# Fitting a minibinder to a plasmid stabilization protein

How can a pair of helices cover a greasy patch while also satisfying the charged and polar groups around it? This site on a plasmid stabilization protein from Streptomycetaceae poses that problem. Its strands carry branched hydrophobic side chains and a tyrosine, while neighboring loops present two aspartates, a leucine and a tryptophan. Every structure and binding effect described here is computed, not measured.

Target sequence: MKFRIEFTEQAGRLRDYLPPDDRRSLLSLVNKIATDPYGPDTHLAYTNDDLTRSSWSDSATVKYIVVPAWNVIYVVEADIYDAARGFNID

Starting minibinder, 89 residues: SDEEDKALVKSTKYLVKAMKRLIALAAKSGDTDILKNMRGELTVYIDELAEEVKTSSGENSKEFKKLKDQAIGLKKLVIKILAELAAAQ

Folding the sequences together gives this model.
Amino acid sequence: MKFRIEFTEQAGRLRDYLPPDDRRSLLSLVNKIATDPYGPDTHLAYTNDDLTRSSWSDSATVKYIVVPAWNVIYVVEADIYDAARGFNID
Amino acid sequence: SDEEDKALVKSTKYLVKAMKRLIALAAKSGDTDILKNMRGELTVYIDELAEEVKTSSGENSKEFKKLKDQAIGLKKLVIKILAELAAAQ
């Protein structure tokens, strides 16, 4: 079963301003989270906070809050970064 | 059962905490769409909690009552914020 996705105003504005390739990358990550919000590529975003989670792909990162009782995930932050230079740099 | 109600109390505590966080974020950014959605969801949820108070017992019923009161408080807060945002236009 797949969670319904909602974007906050701030995260939604970023999504809407992105070039098409970057927006596709963001939405691909968000779709993965909607299917498996607690999967191995996800973690709590902040120390001492059990609400906000984070996940990454090669080109995007999101922070989100899962509301299981309403089958919804709120995307509260999103960022795009250039991992296309051939590898991820720590 | 009592074990099922105990687990539901725990998930309800998480939900109330998440709603508080989302309301705070929406208020700061003026995100009226999230606030209106929360108002609707809280309306339904308060009725669900009232039923849990009736159908549970002991400590669980007391916990559901506290959570219901918190949800009512959150709904009142959402209504107040929406009124304030509308007045600022």
């Amino acid at each position: 079963m797949k969670f319904r996705i909602e974007f906050t105003e701030q995260a939604g504005r970023l999504r809407d301003y992105l070039p098409p390739d970057d927006r596709r990358s963001l939405l691909s990550l968000v779709n993965k989270i909607a299917t498996d919000p607690y999967g191995p590529d996800t973690h709590l975003a902040y120390t001492n906070d059990d609400l906000t989670r984070s996940s990454w792909s090669d080109s995007a990162t999101v922070k989100y809050i899962v509301v299981p009782a309403w089958n919804v995930i709120y995307v509260v932050e999103a960022d795009i970064y250039d991992a296309a230079r051939g590898f991820n740099i720590d | 059962s009592d074990e099922e109600d105990k687990a539901l109390v725990k998930s309800t505590k998480y939900l109330v905490k998440a709603m508080k966080r989302l309301i705070a974020l929406a208020a700061k950014s003026g995100d009226t769409d999230i606030l209106k959605n929360m108002r609707g969801e809280l309306t339904v949820y308060i009725d669900e909690l009232a039923e849990e108070v009736k159908t549970s017992s002991g400590e669980n019923s007391k916990e559901f009552k506290k959570l219901k009161d918190q949800a009512i408080g959150l709904k009142k807060l959402v209504i107040k914020i929406l009124a304030e945002l509308a007045a600022a236009q």

Each mutant makes two replacements in the binder and is compared with the current lead, which at first is the starting design.

## Tyrosine 14 to phenylalanine, glutamate 41 to alanine

On the binder's first helix, Tyr14 rests against the target's Leu51 and Pro68 and hydrogen-bonds to its Val66 backbone. On the second, Glu41 touches target Trp70.

The mutant comes out far behind in the prediction, with no reliable placement on the target. Losing the tyrosine hydroxyl may remove an anchor, and alanine offers the tryptophan less surface, but the two effects cannot be separated.

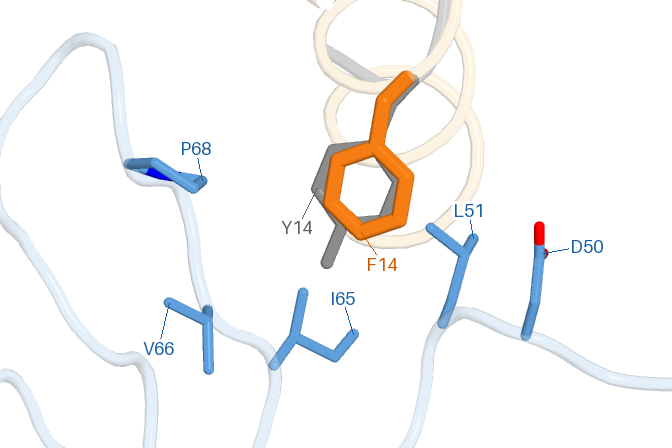
Tyrosine 14 to phenylalanine near target Leu51, Val66 and Pro68, with the old side chain gray, the new one orange and target residues blue. In every panel, a dashed line is a polar contact in that particular model; the text goes by what most predictions agree on, which may be fewer bonds.

## Lysine 17 to tryptophan, tyrosine 45 to phenylalanine

The binder's Lys17, on the first helix, forms a salt bridge with target Asp50 and leans on target Leu51. Its second-helix Tyr45 only grazes target Trp70.

By the model, this mutant is much less likely to bind, and its position is uncertain. Tryptophan cannot pair charges with an aspartate, which is one plausible cost.

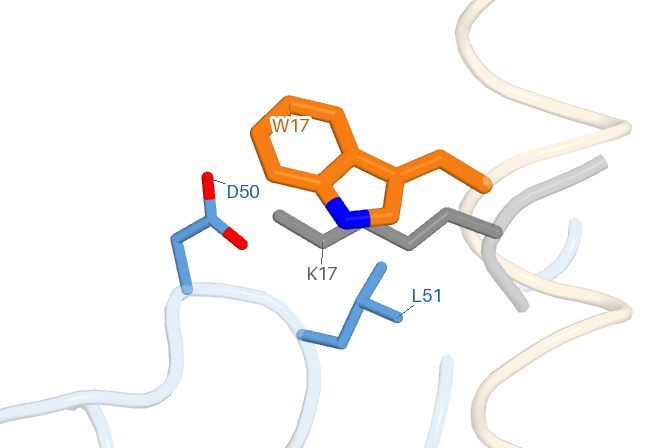
Lysine 17 to tryptophan beside target Asp50 and Leu51.

## Tyrosine 14 to lysine, leucine 22 to asparagine

Binder Tyr14 contacts the target's Leu51, Val66 and Pro68. Two turns along the helix, Leu22 sits on the target's strand residues Ile65 and Tyr74.

The prediction puts the pair far behind and yields no dependable complex. A polar amide may be a poor match for those hydrophobic strands, though this mutant cannot assign blame to either replacement.

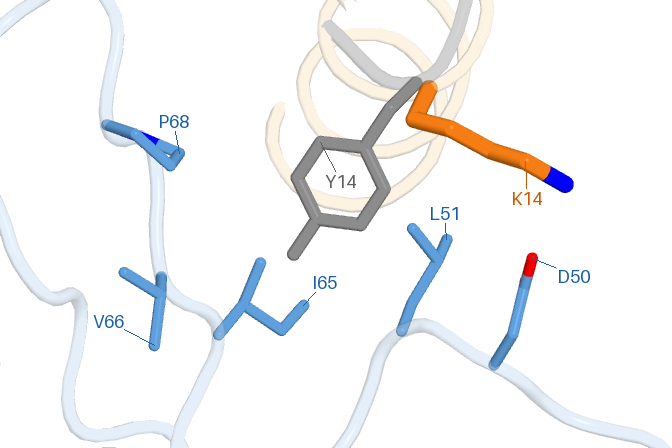
Tyrosine 14 to lysine, overlaid on the lead's pose near target Leu51, Val66 and Pro68.

## Aspartate 31 to alanine, methionine 38 to glutamate

In the binder's loop, Asp31 hydrogen-bonds to the backbone of target Glu9, despite their like charges. Binder Met38, on the second helix, lies against the target's Trp70 and Tyr74.

Binding becomes much less likely in the model, which cannot settle on an arrangement. Any relief from charge repulsion may be outweighed by losing the hydrogen bond or by placing a carboxylate against two aromatic rings.

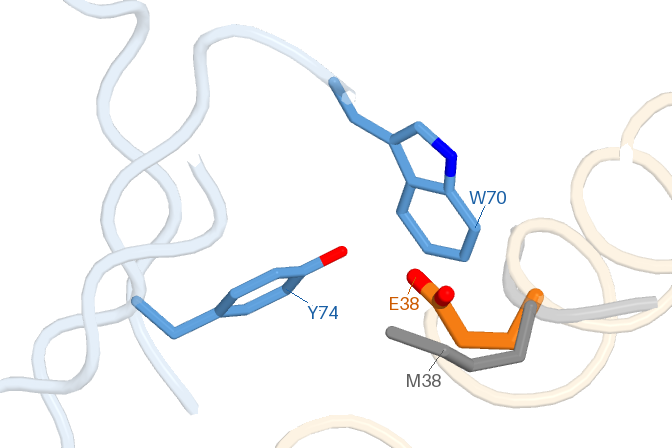
Methionine 38 to glutamate, overlaid on the lead's pose beside target Trp70 and Tyr74.

## Arginine 21 to tryptophan, aspartate 31 to histidine

The binder's first-helix Arg21 makes a salt bridge to the target's Asp49 and touches its Leu51 and Ile65. Binder Asp31 holds the backbone of target Glu9.

This mutant trails the current lead by a wide predicted margin, and its contacts cannot be read reliably. Arginine supplies both charge and a flexible hydrocarbon stem, a combination that a rigid, neutral ring probably cannot imitate.

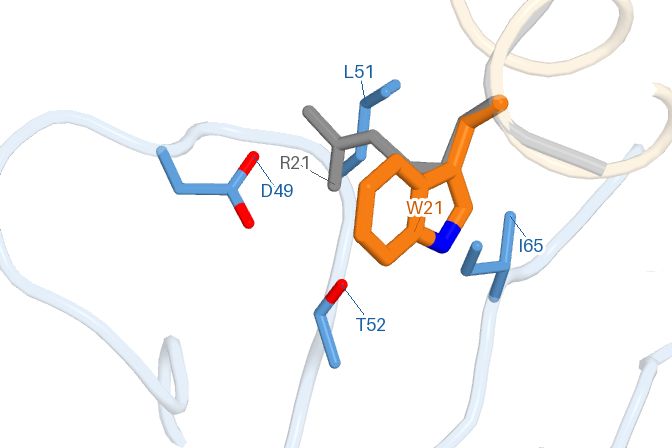
Arginine 21 to tryptophan, overlaid on the lead's pose near target Asp49, Leu51 and Ile65.

## Leucine 22 to glutamine, threonine 32 to serine

Binder Leu22 covers the target's Ile65 and Tyr74, whereas Thr32, on the binder's second helix, has no lasting target contact.

The result is a large step back in the prediction, without a trustworthy bound structure. Suspicion falls on the polar amide at position 22, although serine might also affect the binder's own helix.

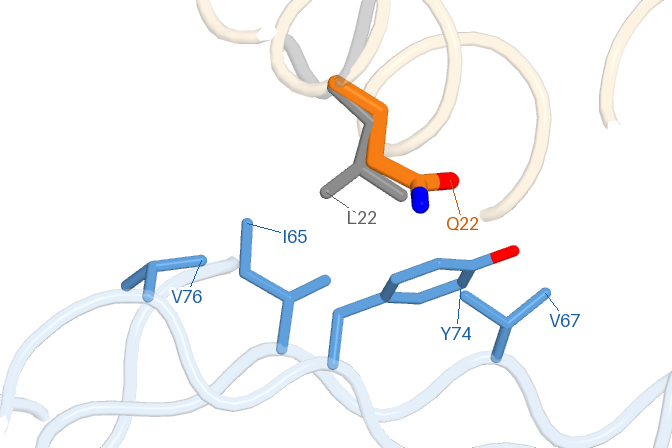
Leucine 22 to glutamine, overlaid on the lead's pose near target Ile65 and Tyr74.

## Lysine 17 to tryptophan, glutamate 41 to leucine

Binder Lys17 engages the target's Asp50 and Leu51, and binder Glu41 lies alongside target Trp70.

The model rates this mutant far less likely to bind and finds no convincing fit. Tryptophan at position 17 has now fared badly with two different partners, which suggests that the lost salt bridge or the added bulk matters.

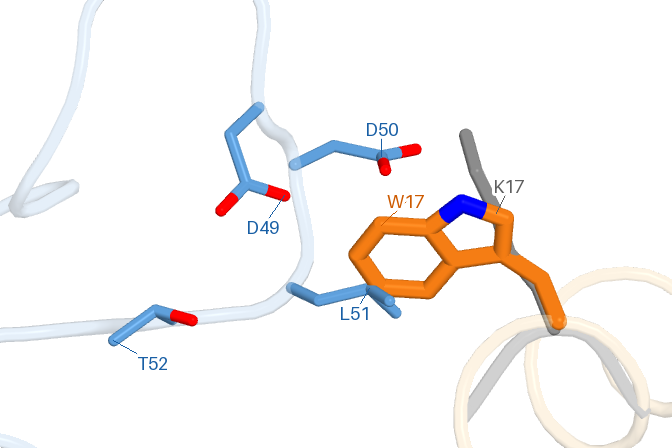
Lysine 17 to tryptophan, overlaid on the lead's pose near target Asp49, Asp50 and Leu51.

## Lysine 17 to alanine, alanine 18 to glutamine

Binder Lys17 pairs with target Asp50, while its neighbor Ala18 lightly brushes the target's Leu51, Ile65 and Val67.

Together the replacements land far behind in the prediction, leaving the binding geometry unresolved. Alanine gives up the charge, and glutamine may be too large for the space around position 18.

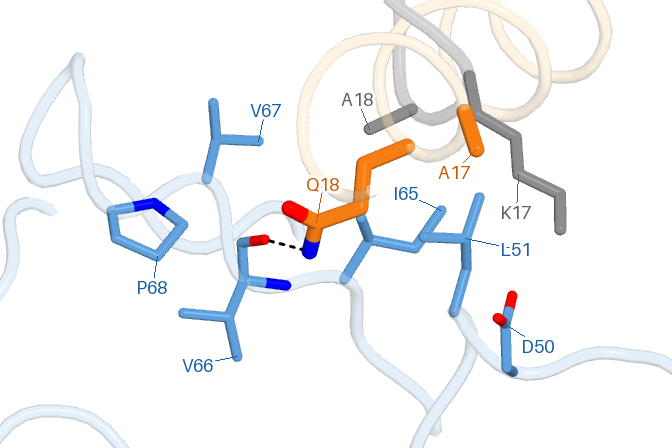
Lysine 17 to alanine and alanine 18 to glutamine near target Asp50, Leu51, Ile65 and Val67.

## Lysine 17 to histidine, leucine 22 to phenylalanine

The binder's Lys17 reaches target Asp50 and Leu51, and its Leu22 meets target Ile65 and Tyr74.

Predicted binding falls sharply, so the starting design remains the current lead. No clear complex emerges. Histidine, shorter and mostly neutral, is probably a poor partner for aspartate, and phenylalanine may have the wrong shape despite being hydrophobic.

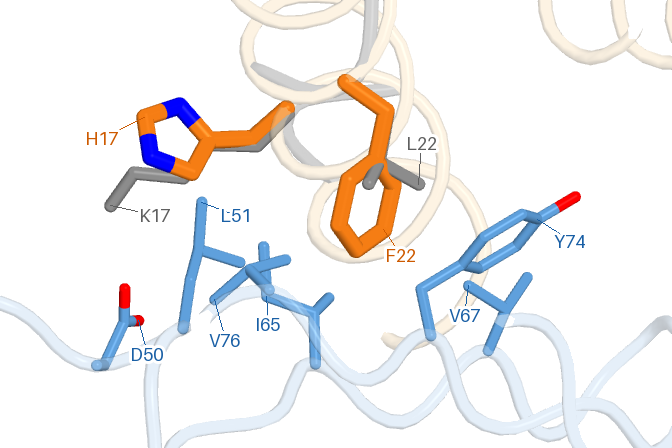
Lysine 17 to histidine and leucine 22 to phenylalanine, overlaid on the lead's pose near target Asp50, Leu51, Ile65 and Tyr74.

## Leucine 22 to isoleucine, serine 29 to glutamine

Binder Leu22 rests on the target's Ile65 and Tyr74. Ser29, at the end of the binder's first helix, makes no consistent contact.

This mutant comes out far ahead in the prediction and becomes the current lead, carrying both replacements forward. The binder's Ile22 keeps the same partners, while its Gln29 lies against the target's Glu9 and Gln10 and hydrogen-bonds to their backbone. Binder Met19 gains contact with target Val67, and binder Leu42 with target Trp70, although binder Tyr14 leaves target Pro68.

Glutamine's longer reach plausibly adds an anchor, and isoleucine's branching may seat the helix differently. Neither can take sole credit.

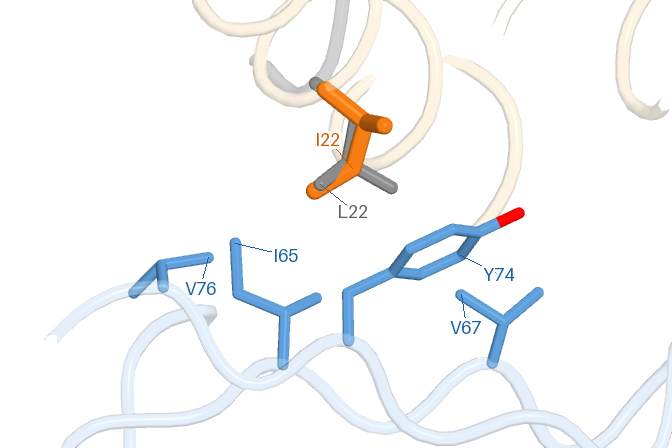
Leucine 22 to isoleucine among target Ile65, Val67, Tyr74 and Val76.

## Tyrosine 14 to lysine, leucine 15 to glutamate

In the current lead, Tyr14 touches the target's Leu51 and bonds to its Val66 backbone. The adjacent binder residue, Leu15, leans on target Trp70.

By the model, the mutant is much more likely to bind, and it takes over as the current lead with both replacements. Binder Lys14 contacts the target's Asp50 and Leu51, hydrogen-bonding to the Asp50 backbone. Binder Glu15 contacts the target's Pro68 and Ala69, hydrogen-bonding to the Ala69 backbone. Binder Ala18 settles onto target Leu51, and binder Tyr45 shifts from target Trp70 to Ala69.

The two flexible polar side chains appear to secure one target loop each. Lysine at position 14 earlier fell behind alongside asparagine 22, so that loss probably reflected its partner or the different background.

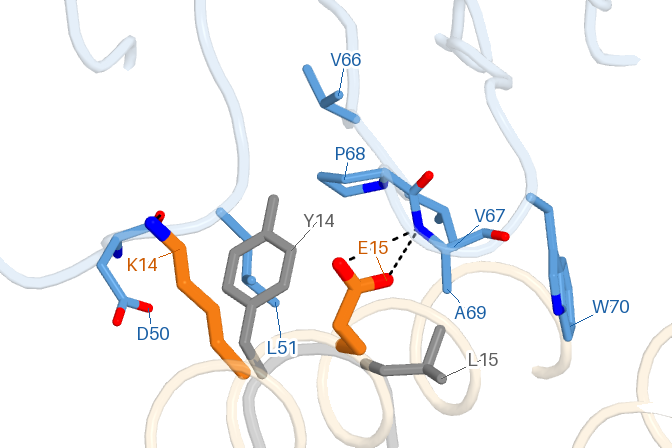
Tyrosine 14 to lysine and leucine 15 to glutamate near target Asp50, Leu51, Pro68, Ala69 and Trp70.

## Arginine 21 to leucine, asparagine 37 to tryptophan

Binder Arg21 now bridges to the target's Asp49, hydrogen-bonds to its Thr52 and touches its Leu51 and Ile65. Asn37, on the binder's second helix, skims target Arg4 and Tyr74.

The prediction places this mutant far behind. Binder Leu21 retains only target Ile65, while binder Trp37 meets target Arg4, Trp70 and Val72. The binder also loses its Asp31 hydrogen bond, its Ile34 contact with target Thr8 and its Glu41 salt bridge to target Arg4. Added aromatic surface apparently does not repay the lost polar interactions.

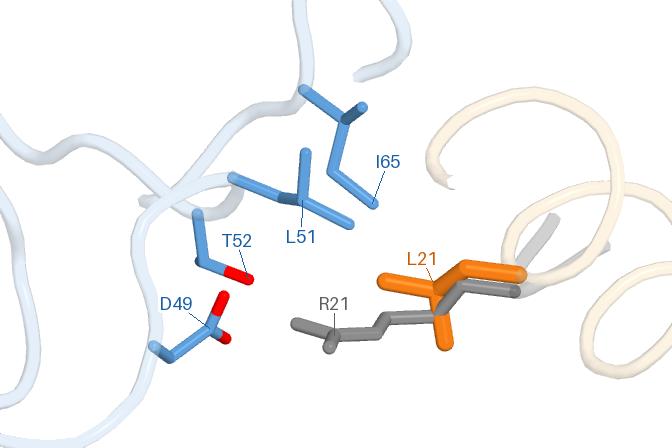
Arginine 21 to leucine near target Asp49, Leu51, Thr52 and Ile65.

## Lysine 14 to phenylalanine, glutamine 29 to arginine

Both binder residues hydrogen-bond to backbone, Lys14 at target Asp50 and Gln29 at target Glu9 and Gln10.

Replacing them makes binding far less likely by the model. Binder Phe14 still touches target Asp50 and Leu51 but makes no hydrogen bond. Binder Arg29 bonds to target Gln10 while losing Glu9, and binder Ala18 parts from target Leu51. Contact alone seems a poor substitute for those backbone bonds.

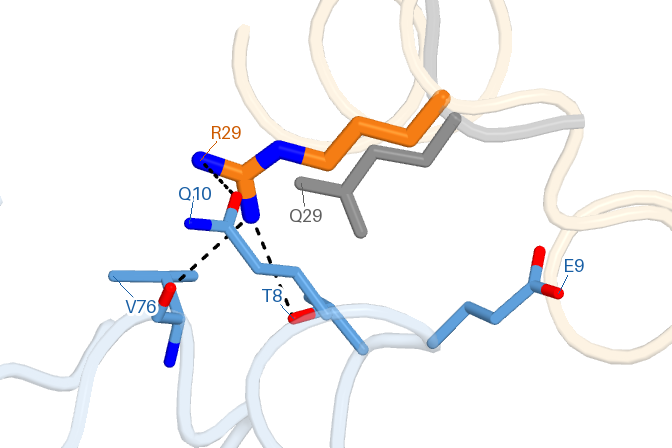
Glutamine 29 to arginine beside target Glu9 and Gln10.

## Alanine 18 to isoleucine, glutamine 29 to isoleucine

The binder's Ala18 sits against target Leu51, and its Gln29 holds the backbone of target Glu9 and Gln10.

This pair drops far behind in the prediction and cannot be placed with confidence. Isoleucine may crowd position 18, and at position 29 its side chain cannot form hydrogen bonds.

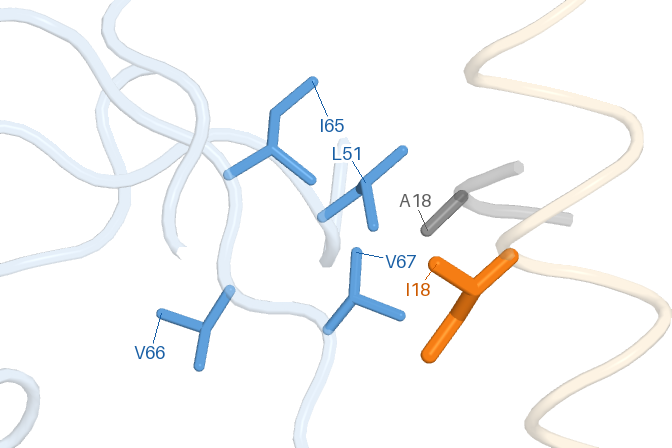
Alanine 18 to isoleucine near target Leu51, Ile65 and Val67.

## Methionine 38 to lysine, glutamate 41 to tyrosine

Both binder residues touch target Trp70, and Glu41 also forms a salt bridge with target Arg4.

The model finds this mutant much less likely to bind and offers no firm orientation. Tyrosine removes the arginine's charge partner, while lysine, like glutamate earlier, puts a charge at position 38, where the aromatic surface probably prefers a nonpolar neighbor.

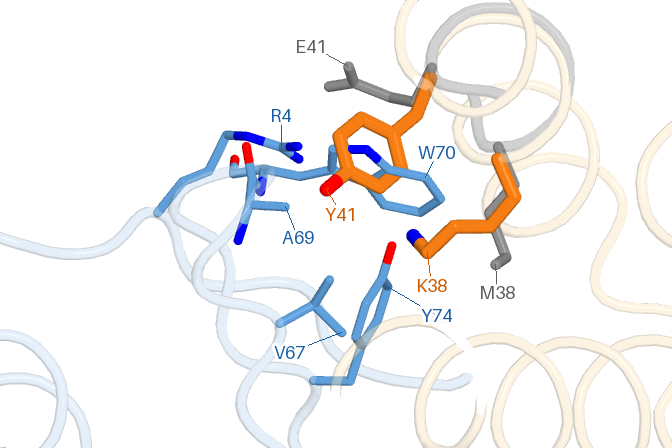
Methionine 38 to lysine and glutamate 41 to tyrosine, overlaid on the lead's pose near target Arg4, Trp70 and Tyr74.

## Lysine 14 to aspartate, isoleucine 34 to alanine

Binder Lys14 engages the target's Asp50 and Leu51. Ile34, on the binder's second helix, contacts target Thr8 and Tyr74.

In the prediction, the mutant falls far short of the current lead. The binder's Asp14 merely grazes target Leu51, its Ala34 has no steady contact, and its Asp31 loses the bond to target Glu9. Aspartate is probably too short and unfavorably charged for the acidic loop, and alanine too small to reach the target.

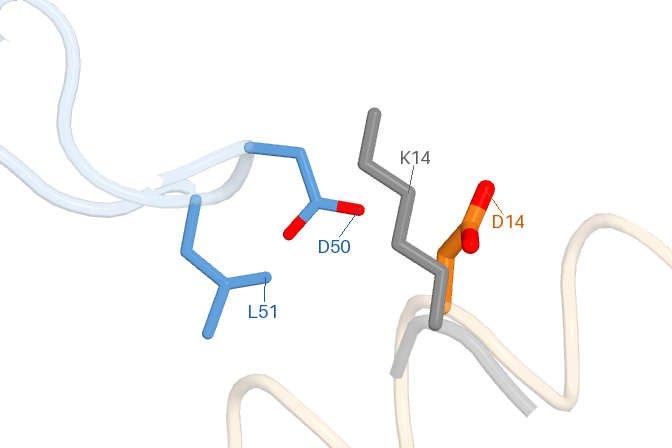
Lysine 14 to aspartate beside target Asp50 and Leu51.

## The final design

The best design combines tyrosine 14 to lysine, leucine 15 to glutamate, leucine 22 to isoleucine and serine 29 to glutamine. It comes out far ahead of the start in the prediction, with a confidently modelled interface.

Final sequence: SDEEDKALVKSTKKEVKAMKRIIALAAKQGDTDILKNMRGELTVYIDELAEEVKTSSGENSKEFKKLKDQAIGLKKLVIKILAELAAAQ

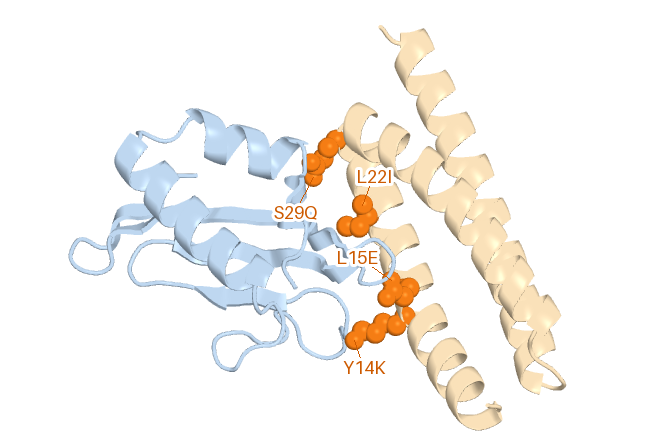
The whole final complex, with the target pale blue, the binder pale orange and side chains that differ from the start as orange spheres.

## What this target wants from a binder

The predictions favor a nonpolar center. The binder's Met19, Ile22, Leu25 and Ile34 cover the target's strands, its Met38 and Leu42 meet target Trp70, and its small Ala18 fits against target Leu51.

Around that center, they favor complementary charges: binder Lys17 with target Asp50, binder Arg21 with target Asp49, and binder Glu41 with target Arg4. They also favor polar side chains that reach the target's backbone, as the binder's Lys14, Glu15, Gln29 and Asp31 do.

Because the replacements come in pairs, advice on single positions is an inference. With that caution, the predictions argue against polar or aromatic residues at binder position 22, charge at 38, bulk at 18, a shortened side chain at 34, and giving up salt bridges or backbone hydrogen bonds for extra hydrophobic surface.